Target, a divergent AAA domain protein from Coriobacteriia (possibly a single domain of it): MQLPLDNNDPGFFAEADENQYFDRKSARLNPKETARHICAFANASGGKLVIGIEDDGTVTGFKRGGARSIEEFEQAALAGCEPVPEVHPARIPVTNSRGEDDRILVLEISPSSGHVISRRSDKAVFLR

Starting binder, a nanobody (VHH): EVQLVESGGGLVQAGGSLRLSCVASGITGRPSPMAWYRQPPGNERDWVATIVDTKTVYADSVKGRFTVSRDNAKNTLYLQMNSLEPEDTATYYCWDWDLDIWGQGTLVTVSS

This is the structural model for those sequences.
């Protein structure tokens, strides 16, 4: 069993292959789209969704242009999913690709037990 | 077209209170999750509070002092701010999750 990315290591998140338990996304992602990904994880086996790392592994954080607020991503499960899935956010300090002190956000998403998680606005269901 | 309009800002002494309003025009149907944010002068926009249905969540810096409420019949979101401190000085914005729109903001200045 793959451990749940034990230490929330930014270097591991930057280099690891994405899989059914792990995705990374830019902080430019619309938080509504974050809610969709949260739903998909919760309807599957759970996992970690990391915000602030580009698809190619570049750690851009939240100080990059066009980034949405870290708080919007932290609220995505509450505001965007129904029923509300169990999500544990963690802000992790990093040095971003421009050499600045910055952060990434790790959303640890538990699998839903006995409920299908849908997008709150239109009841759409997402799987992965 | 849907618009969010904040009001109620102004100058207040430390320890005072203000009530902000955010009126949503053109909205019908299920109430959207909504939030208050604030932008202190020269700083980034910070989250203040969120309401989803009847559930409310607050930033640690405002817990116990600020209260969010909503009157769905009036399409109005409120922020009651008590025990104001100079650090609360900011432009306050309301935000609608479903529509991803922001109001124009209302300035709150807390003097010491």
């Amino acid at each position: 069993m793959q451990l749940p990315l034990d230490n929330n290591d930014p270097g591991f998140f930057a280099e690891a292959d994405e899989n059914q338990y792990f995705d990374r996304k830019s902080a430019r992602l619309n938080p509504k789209e974050t809610a969709r990904h949260i739903c998909a994880f919760a309807n599957a086996s759970g996992g970690k969704l990391v915000i602030g790392i580009e698809d190619d592994g570049t750690v851009t954080g939240f100080k990059r242009g066009g980034a949405r607020s870290i708080e919007e991503f932290e609220q995505a499960a509450l505001a965007g999913c129904e029923p509300v899935p169990e999500v544990h956010p963690a802000r992790i300090p990093v040095t971003n690709s421009r050499g600045e002190d910055d952060r990434i956000l790790v959303l640890e998403i538990s699998p839903s037990s006995g409920h299908v998680i849908s997008r709150r606005s239109d009841k759409a269901v997402f799987l992965r | 077209e849907v618009q969010l309009v904040e009001s109620g800002g102004g100058l207040v002494q430390a320890g005072g209170s203000l009530r902000l309003s955010c009126v949503a025009s053109g909205i019908t149907g299920r109430p959207s999750p909504m939030a208050w944010y604030r932008q202190p002068p020269g700083n980034e926009r910070d989250w203040v509070a969120t309401i989803v249905d009847t559930k409310t969540v607050y930033a640690d810096s405002v817990k116990g002092r600020f209260t969010v409420s909503r009157d769905n019949a009036k399409n109005t979101l409120y922020l009651q701010m008590n025990s104001l401190e100079p650090e609360d000085t900011a432009t306050y914005y309301c935000w609608d999750w479903d529509l991803d729109i922001w109001g124009q903001g209302t300035l709150v200045t807390v003097s010491s």

The site combined a helical surface on the target, including Lys32 and the stretch from Glu71 to Ala79, with loop residues such as Glu82 and Arg120. The binder's CDR3 lay against the helices, CDR1 and CDR2 reached Arg120, and its framework met Glu71, Glu72 and Gln75. Residues are numbered sequentially along each chain, not by an antibody scheme.

None of these binders was made or assayed, so every structure and binding effect is a prediction. Each variant was built on and compared with the parent, the best design up to that point. Mutations are always in the binder, and the residues they contact belong to the target.

## Variant 1: Asp100Gln

Asp100, in CDR3, only grazed the target's Asn30, Lys32 and Arg68. The Asp100Gln variant's predicted affinity increased greatly, and it became the parent. Gln100 lay against Lys32 and hydrogen-bonded to Arg68, perhaps helped by its longer, neutral side chain. The pose also shifted: the binder's Tyr37 gained hydrogen bonds to Gln75 and the Glu71 backbone, while its Arg30 lost a salt bridge with Glu82.

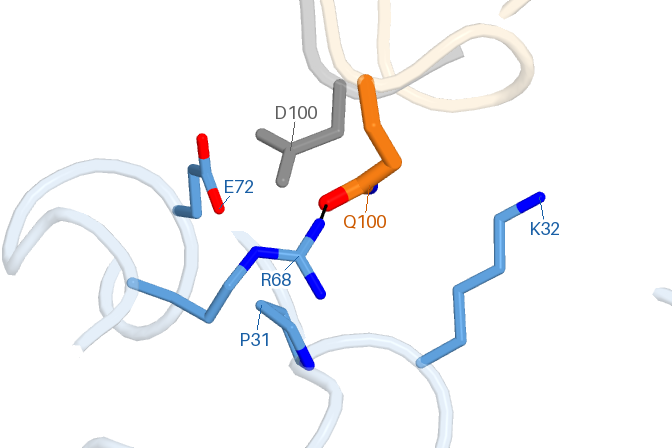
Asp100Gln near Pro31, Lys32, Arg68 and Glu72, with the old binder laid onto the new pose (old side chain gray, new orange, target blue). Dashes in these pictures mark polar contacts in a single prediction; the text goes by what most predictions agree on, which may be fewer bonds.

## Variant 2: Ala35Gln

Ala35, in CDR1, had slight contact with Gln75. With Ala35Gln, the binder was predicted to bind less readily. Gln35 pressed against Gln75, but the binder's Tyr37 lost its hydrogen bonds to Gln75 and the Glu71 backbone. The larger side chain may have crowded out a better interaction.

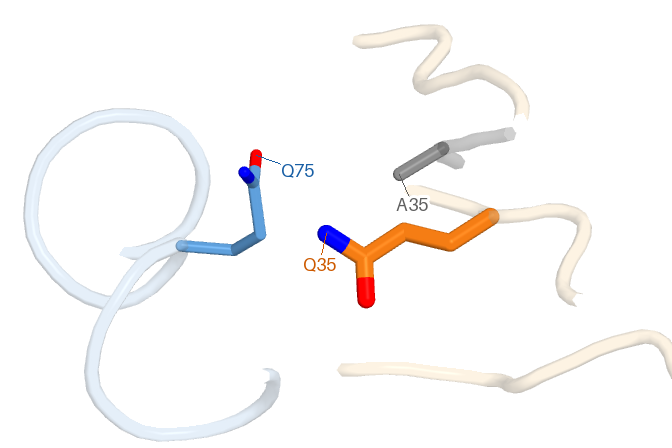
Ala35Gln beside the target's Gln75.

## Variant 3: Asp53Ser, Lys55Arg, Asp98Tyr

In CDR2, Asp53 formed a salt bridge with Arg120 and Lys55 brushed Val84. In CDR3, Asp98 made a backbone hydrogen bond to Lys32. The triple mutant was a far weaker predicted hit than the parent. Ser53 and Tyr98 only skimmed Arg120, and Arg55 had no lasting partner. The lost polar contacts were a plausible cause, though no mutation was isolated.

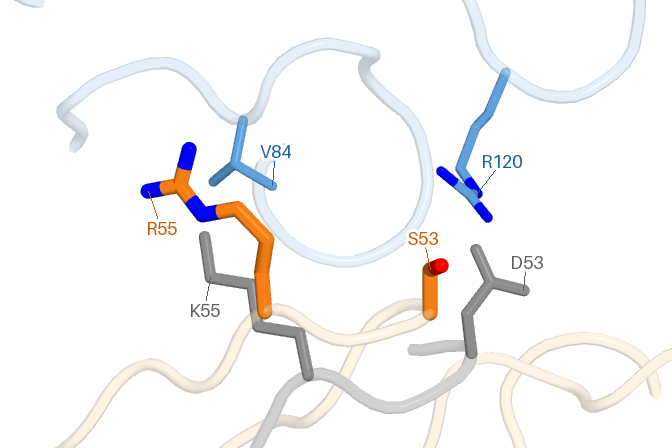
Lys55Arg and Asp53Ser near the target's Val84 and Arg120.

## Variant 4: Val52Ile

Val52, in CDR2, rested against Arg120. According to the prediction, the Val52Ile variant bound no differently from the parent, which was kept. Ile52 retained that contact and also reached Leu78, so the extra methylene group apparently fitted without adding much.

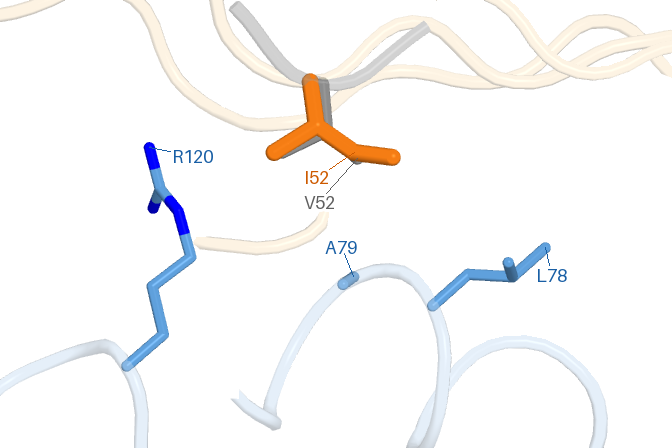
Val52Ile near the target's Leu78, Ala79 and Arg120.

## Variant 5: Val57Ala, Asp98Val, Gln100Lys

Val57, in CDR2, grazed Leu78, Asp98 bonded to Lys32, and Gln100 met Lys32 and Arg68. This variant's computed affinity decreased sharply. Ala57 still grazed Leu78, Val98 had no stable contact, and Lys100 turned to form a salt bridge with Glu72. That bridge may not have repaid the lost Lys32 contacts, or the broken bridge between the binder's Arg45 and Glu71.

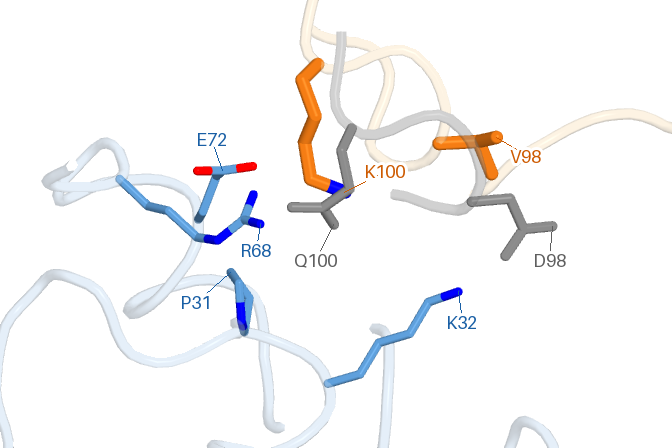
Gln100Lys and Asp98Val near the target's Pro31, Lys32, Arg68 and Glu72.

## Variant 6: Pro33Ile, Val52Thr, Asp53Asn

Pro33, in CDR1, sat against Ala79, while Val52 and Asp53 both engaged Arg120. With these mutations, the binder was expected to bind less readily. Ile33 touched Ala79 and Arg120, and Thr52 stayed against Arg120. Asn53 offered Arg120 a hydrogen bond in place of the salt bridge, and that loss of charge pairing may have contributed.

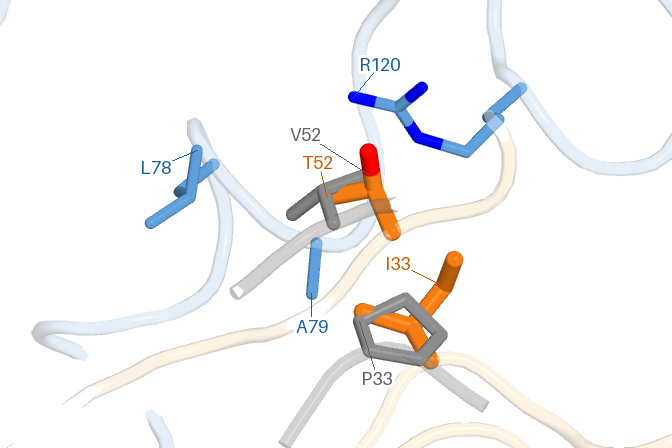
Pro33Ile and Val52Thr near the target's Leu78, Ala79 and Arg120.

## Variant 7: Pro33Ile, Trp97Tyr, Gln100Glu

Pro33 touched Ala79, Trp97 of CDR3 covered Lys32, Ala76, Ala79 and Gly80, and Gln100 met Lys32 and Arg68. The variant was a comparable predicted hit to the parent and was not kept. Ile33 again added Arg120, and Tyr97 contacted Lys32, Gln75 and Ala76. Glu100 formed salt bridges with Lys32 and Arg68 but sat close to Glu72, so attraction and repulsion may have offset each other.

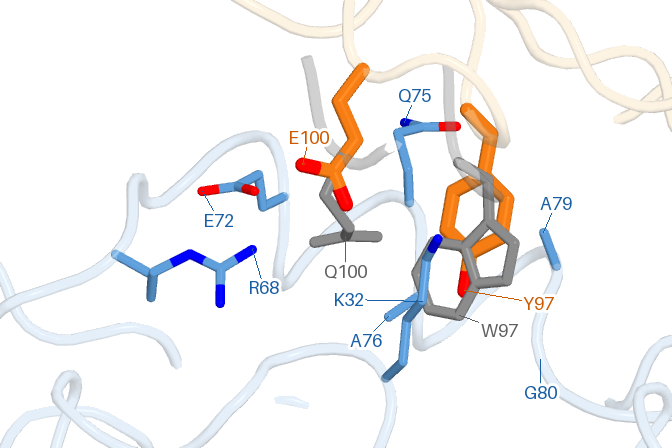
Trp97Tyr and Gln100Glu among the target's Lys32, Arg68, Glu72, Gln75 and Ala76.

## Variant 8: Trp97Ile

Trp97 spread its indole ring across Lys32, Ala76, Ala79 and Gly80. In the prediction, the Trp97Ile variant bound about as well as the parent, which stayed. Ile97 lay against Gln75 alone, and the binder's Val57 and Trp95 picked up Leu78 and Glu71, respectively. The ring's broad footprint seemed to overstate its importance.

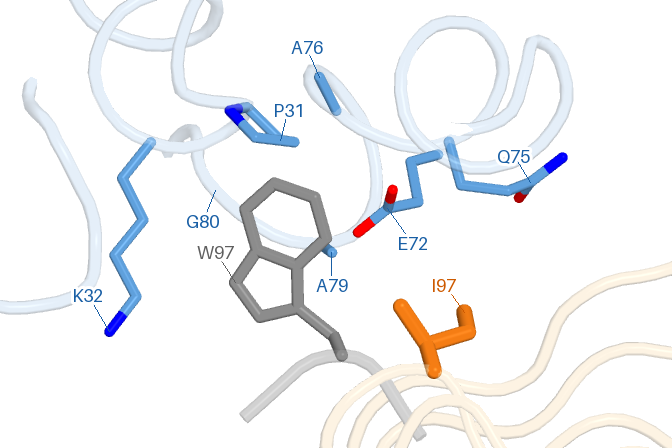
Trp97Ile near the target's Lys32, Gln75, Ala76, Ala79 and Gly80.

## Variant 9: Val52Ala, Asp98Thr, Gln100Tyr

Val52 leaned on Arg120, Asp98 bonded to Lys32, and Gln100 contacted Lys32 and Arg68. The variant's predicted affinity increased, and it became the parent. Ala52 and Thr98 made only light contacts, whereas Tyr100 lay against Lys32 and Glu72. In the binder's framework, Asp46 gained a salt bridge with Arg91, and Trp47 reached Leu78. An aromatic ring may suit the aliphatic stems of Lys32 and Glu72, although the three mutations shared the credit.

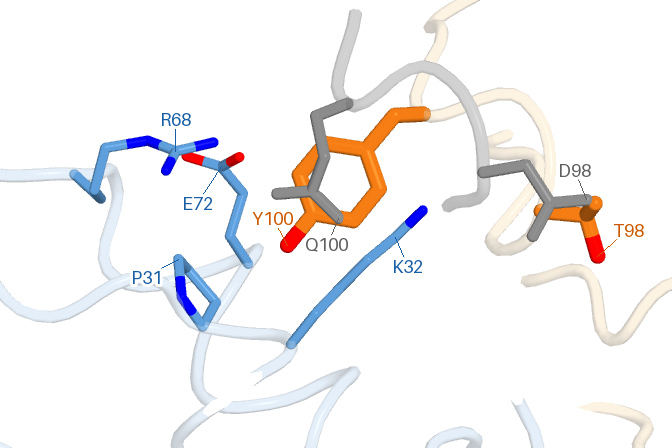
Gln100Tyr and Asp98Thr near the target's Pro31, Lys32, Arg68 and Glu72.

## Variant 10: Val57Leu, Thr98Phe, Tyr100Trp

Val57 had no steady partner, Thr98 brushed Lys32, and Tyr100 contacted Lys32 and Glu72. With all three changed, the binder was predicted to bind more readily, and this variant took over as parent. Leu57 skimmed Leu78 and Val84, and Phe98 settled against Arg120. Trp100 covered Pro31, Lys32 and Glu72 and hydrogen-bonded to Glu72. The added aromatic surface probably helped, though neither ring was introduced alone.

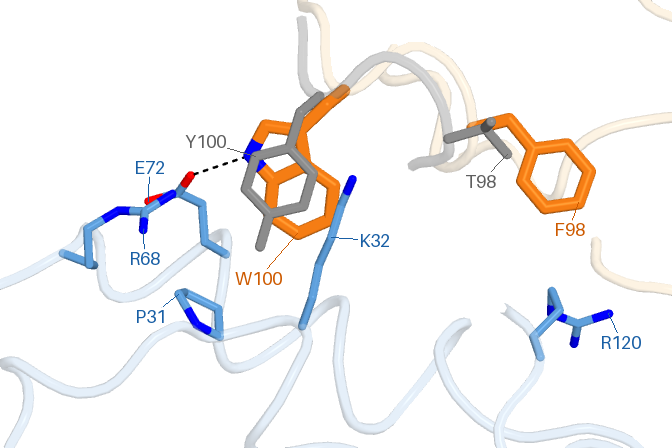
Tyr100Trp and Thr98Phe near the target's Pro31, Lys32, Glu72 and Arg120.

## Variant 11: Arg30Val, Leu57Arg, Phe98Leu

Arg30, in CDR1, paired with Glu82 but lay near the positive Arg120 and Lys123. Leu57 skimmed Leu78 and Val84, and Phe98 rested on Arg120. The variant scored as a comparable predicted hit, leaving the parent in place. Val30 lost steady contact, Arg57 brushed Leu78 and the stretch from Pro85 to Val87, and Leu98 grazed Lys32. Relief of charge repulsion may have balanced the lost interactions.

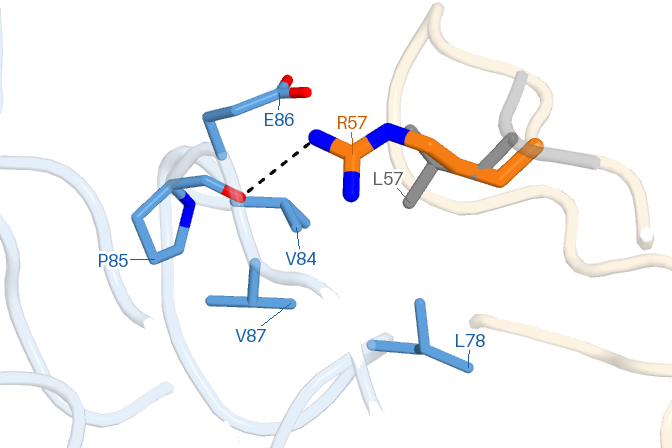
Leu57Arg near the target's Leu78, Val84, Pro85, Glu86 and Val87.

## Variant 12: Trp97Asn

In this parent, Trp97 touched Lys32, Gln75, Ala76, Ala79 and Gly80. The Trp97Asn variant was predicted to bind no differently, and the parent was retained. Asn97 only grazed Gln75 and Ala79, while the binder's Ala35 gained contact with Gln75. As with isoleucine, the result suggested that a large ring was optional here.

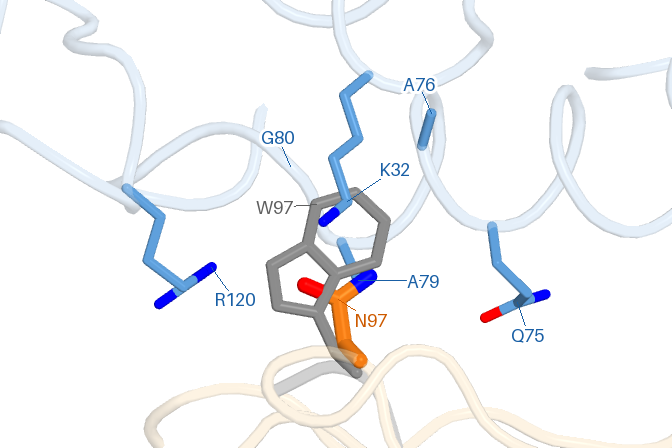
Trp97Asn near the target's Lys32, Gln75, Ala76, Ala79 and Gly80.

## Variant 13: Leu57Ile

Leu57 lightly touched Leu78 and Val84. The Leu57Ile variant's computed affinity was maintained, and the parent stood. Ile57 and the binder's Thr50 both settled against Leu78, while its Trp97 lost Lys32. Position 57 appeared to be a tolerant edge of the interface.

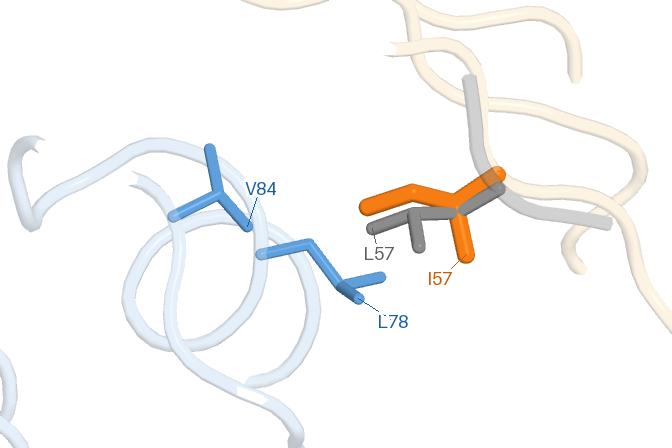
Leu57Ile beside the target's Leu78 and Val84.

## Variant 14: Ala52Met, Asp53Leu, Phe98Trp

Ala52 brushed Leu78, Val84 and Arg120. Asp53 bridged to Arg120 despite the nearby negative Glu82, and Phe98 also lay on Arg120. After these mutations, the binder was expected to bind less readily. Met52 reached Ala79 and Val84, and Trp98 touched Arg120 and Ser121, but Leu53 found no stable partner. The extra hydrophobic contact apparently did not make up for the salt bridge.

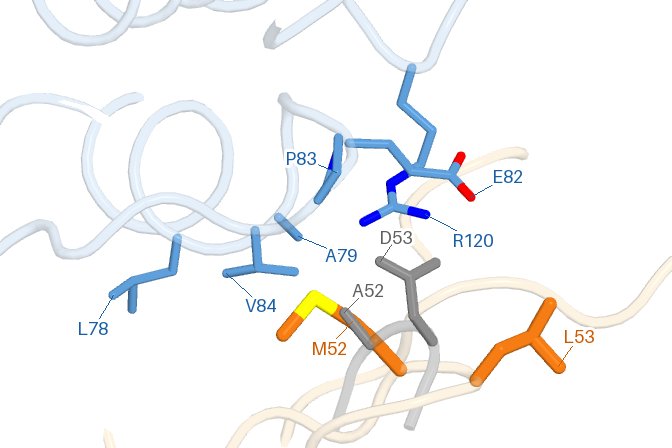
Ala52Met and Asp53Leu near the target's Ala79, Glu82, Val84 and Arg120.

## Variant 15: Arg30Ile, Leu57Ala, Phe98Met

Arg30 paired with Glu82, Leu57 skimmed Leu78 and Val84, and Phe98 contacted Arg120. This variant was a far weaker predicted hit than the parent. It could not be placed reliably on the target, so no contacts explained the drop. Variant 11 had changed the same positions without evident cost.

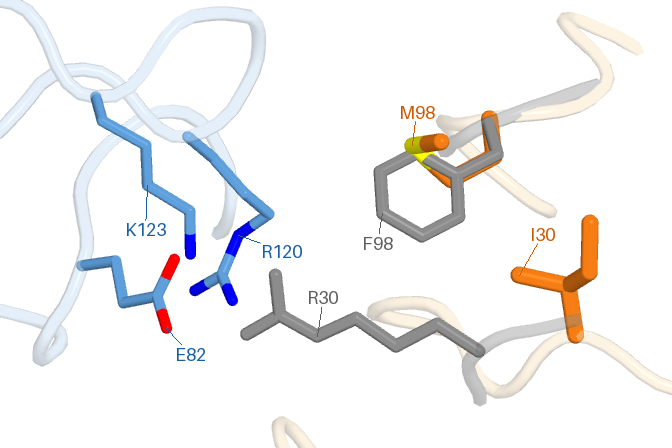
Arg30Ile and Phe98Met near the target's Glu82, Arg120 and Lys123, with the variant laid onto the parent's pose.

## Variant 16: Pro33Glu, Ala52Gln, Phe98Arg

Pro33 sat against Ala79 and Arg120, Ala52 grazed Leu78, Val84 and Arg120, and Phe98 lay on Arg120. According to the prediction, the variant bound far worse than the parent. Its binding mode was uncertain. Glutamate against nonpolar Ala79 and arginine beside Arg120 could both have been unfavorable, but this remained conjecture.

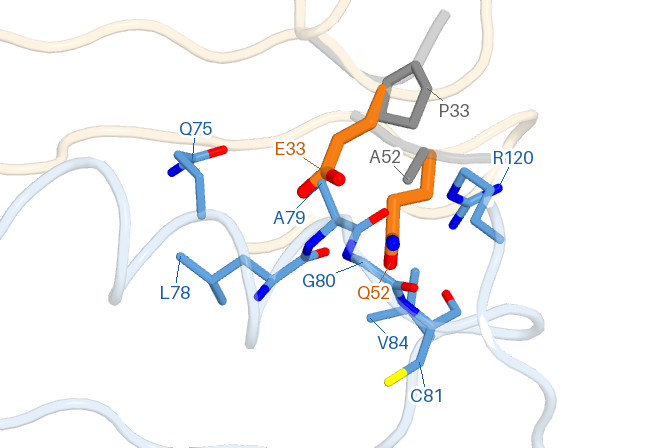
Pro33Glu and Ala52Gln near the target's Leu78, Ala79, Val84 and Arg120, with the variant laid onto the parent's pose.

## Variant 17: Asp53Ala, Leu57Pro, Phe98Ser

Asp53 and Phe98 both engaged Arg120, and Leu57 brushed Leu78 and Val84. The variant's predicted affinity decreased. Ala53 only grazed Glu82 and Arg120, Pro57 skimmed Leu78, and Ser98 made no lasting contact. Giving up the salt bridge and the ring together probably loosened the hold on Arg120.

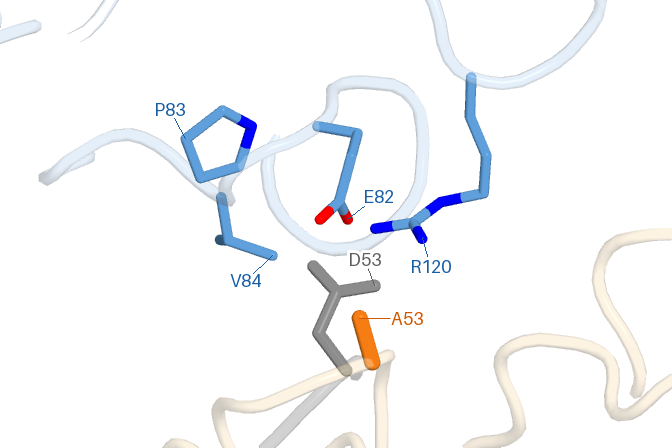
Asp53Ala near the target's Glu82, Pro83, Val84 and Arg120.

## Variant 18: Trp100Arg

Trp100 covered Pro31, Lys32 and Glu72 and donated a hydrogen bond to Glu72. With Trp100Arg, the binder was predicted to bind less readily. Arg100 held no steady contact, and the binder's Tyr37 lost its bond to the Glu71 backbone. This single mutation suggested that the indole mattered, though repulsion from Lys32 and Arg68 may also have counted.

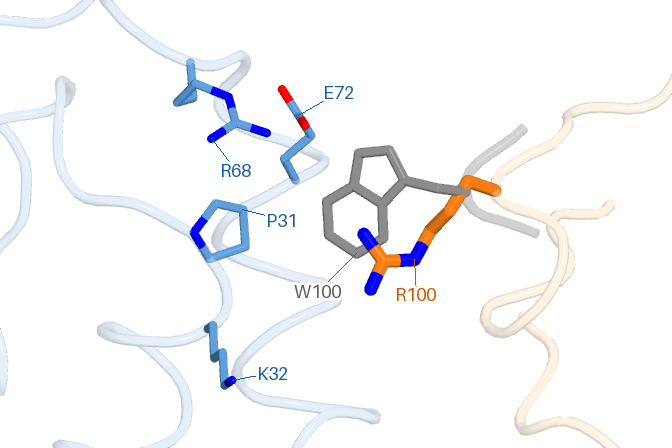
Trp100Arg near the target's Pro31, Lys32, Arg68 and Glu72.

## Variant 19: Asp53Tyr, Leu57Val, Trp97Asp

Asp53 bridged to Arg120, Leu57 brushed Leu78 and Val84, and Trp97 spanned the helical surface around Ala76. The variant was a much weaker predicted hit than the parent, and no trustworthy complex emerged. Removing the salt bridge or burying a charge at position 97 might have been responsible.

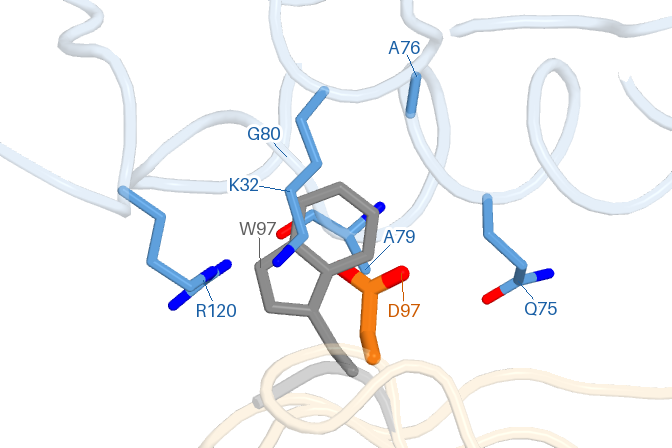
Trp97Asp near the target's Lys32, Gln75, Ala76 and Ala79, with the variant laid onto the parent's pose.

## What the predictions favor

The best design was variant 10, which carried Val52Ala, Val57Leu, Asp98Phe and Asp100Trp relative to the start. It was predicted to bind far better than the starting nanobody, with a confidently modelled interface.

Final sequence: EVQLVESGGGLVQAGGSLRLSCVASGITGRPSPMAWYRQPPGNERDWVATIADTKTLYADSVKGRFTVSRDNAKNTLYLQMNSLEPEDTATYYCWDWFLWIWGQGTLVTVSS

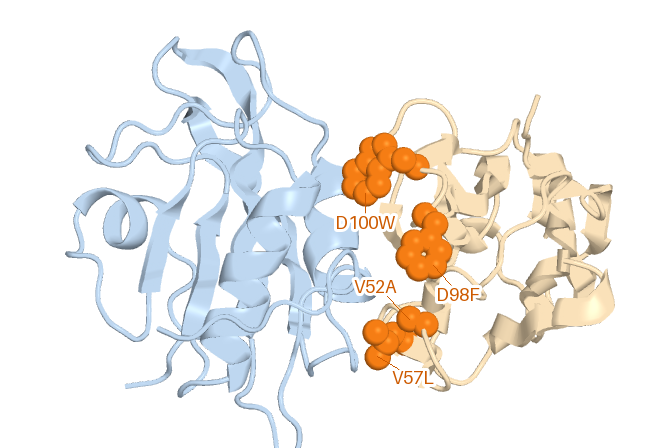
The final complex, with the target pale blue, the binder pale orange and side chains that differ from the start as orange spheres.

The predictions favored a large, neutral aromatic at binder position 100, where tryptophan covered the target's Pro31, Lys32 and Glu72. They also favored Asp53 paired with the target's Arg120. Every variant lacking that aspartate fared worse, although each carried other mutations too. Phe98 added contact with Arg120, but leucine was tolerated in one combination.

The binder's framework supplied much of the remaining interface. Tyr37 hydrogen-bonded to the target's Glu71, Glu74 and Gln75, and Trp47 lay against Leu78. The binder's Arg45 paired with Glu71, its Glu44 with Arg91 and Arg103, and its Asp46 with Arg91.

Binder positions 52 and 57 accepted modest aliphatic changes, and position 97 accepted smaller neutral residues. The predictions argued against a positive charge at 100, enlarging Ala35 to glutamine beside the Tyr37 hydrogen bonds, and trading the Asp53 salt bridge for hydrophobic bulk.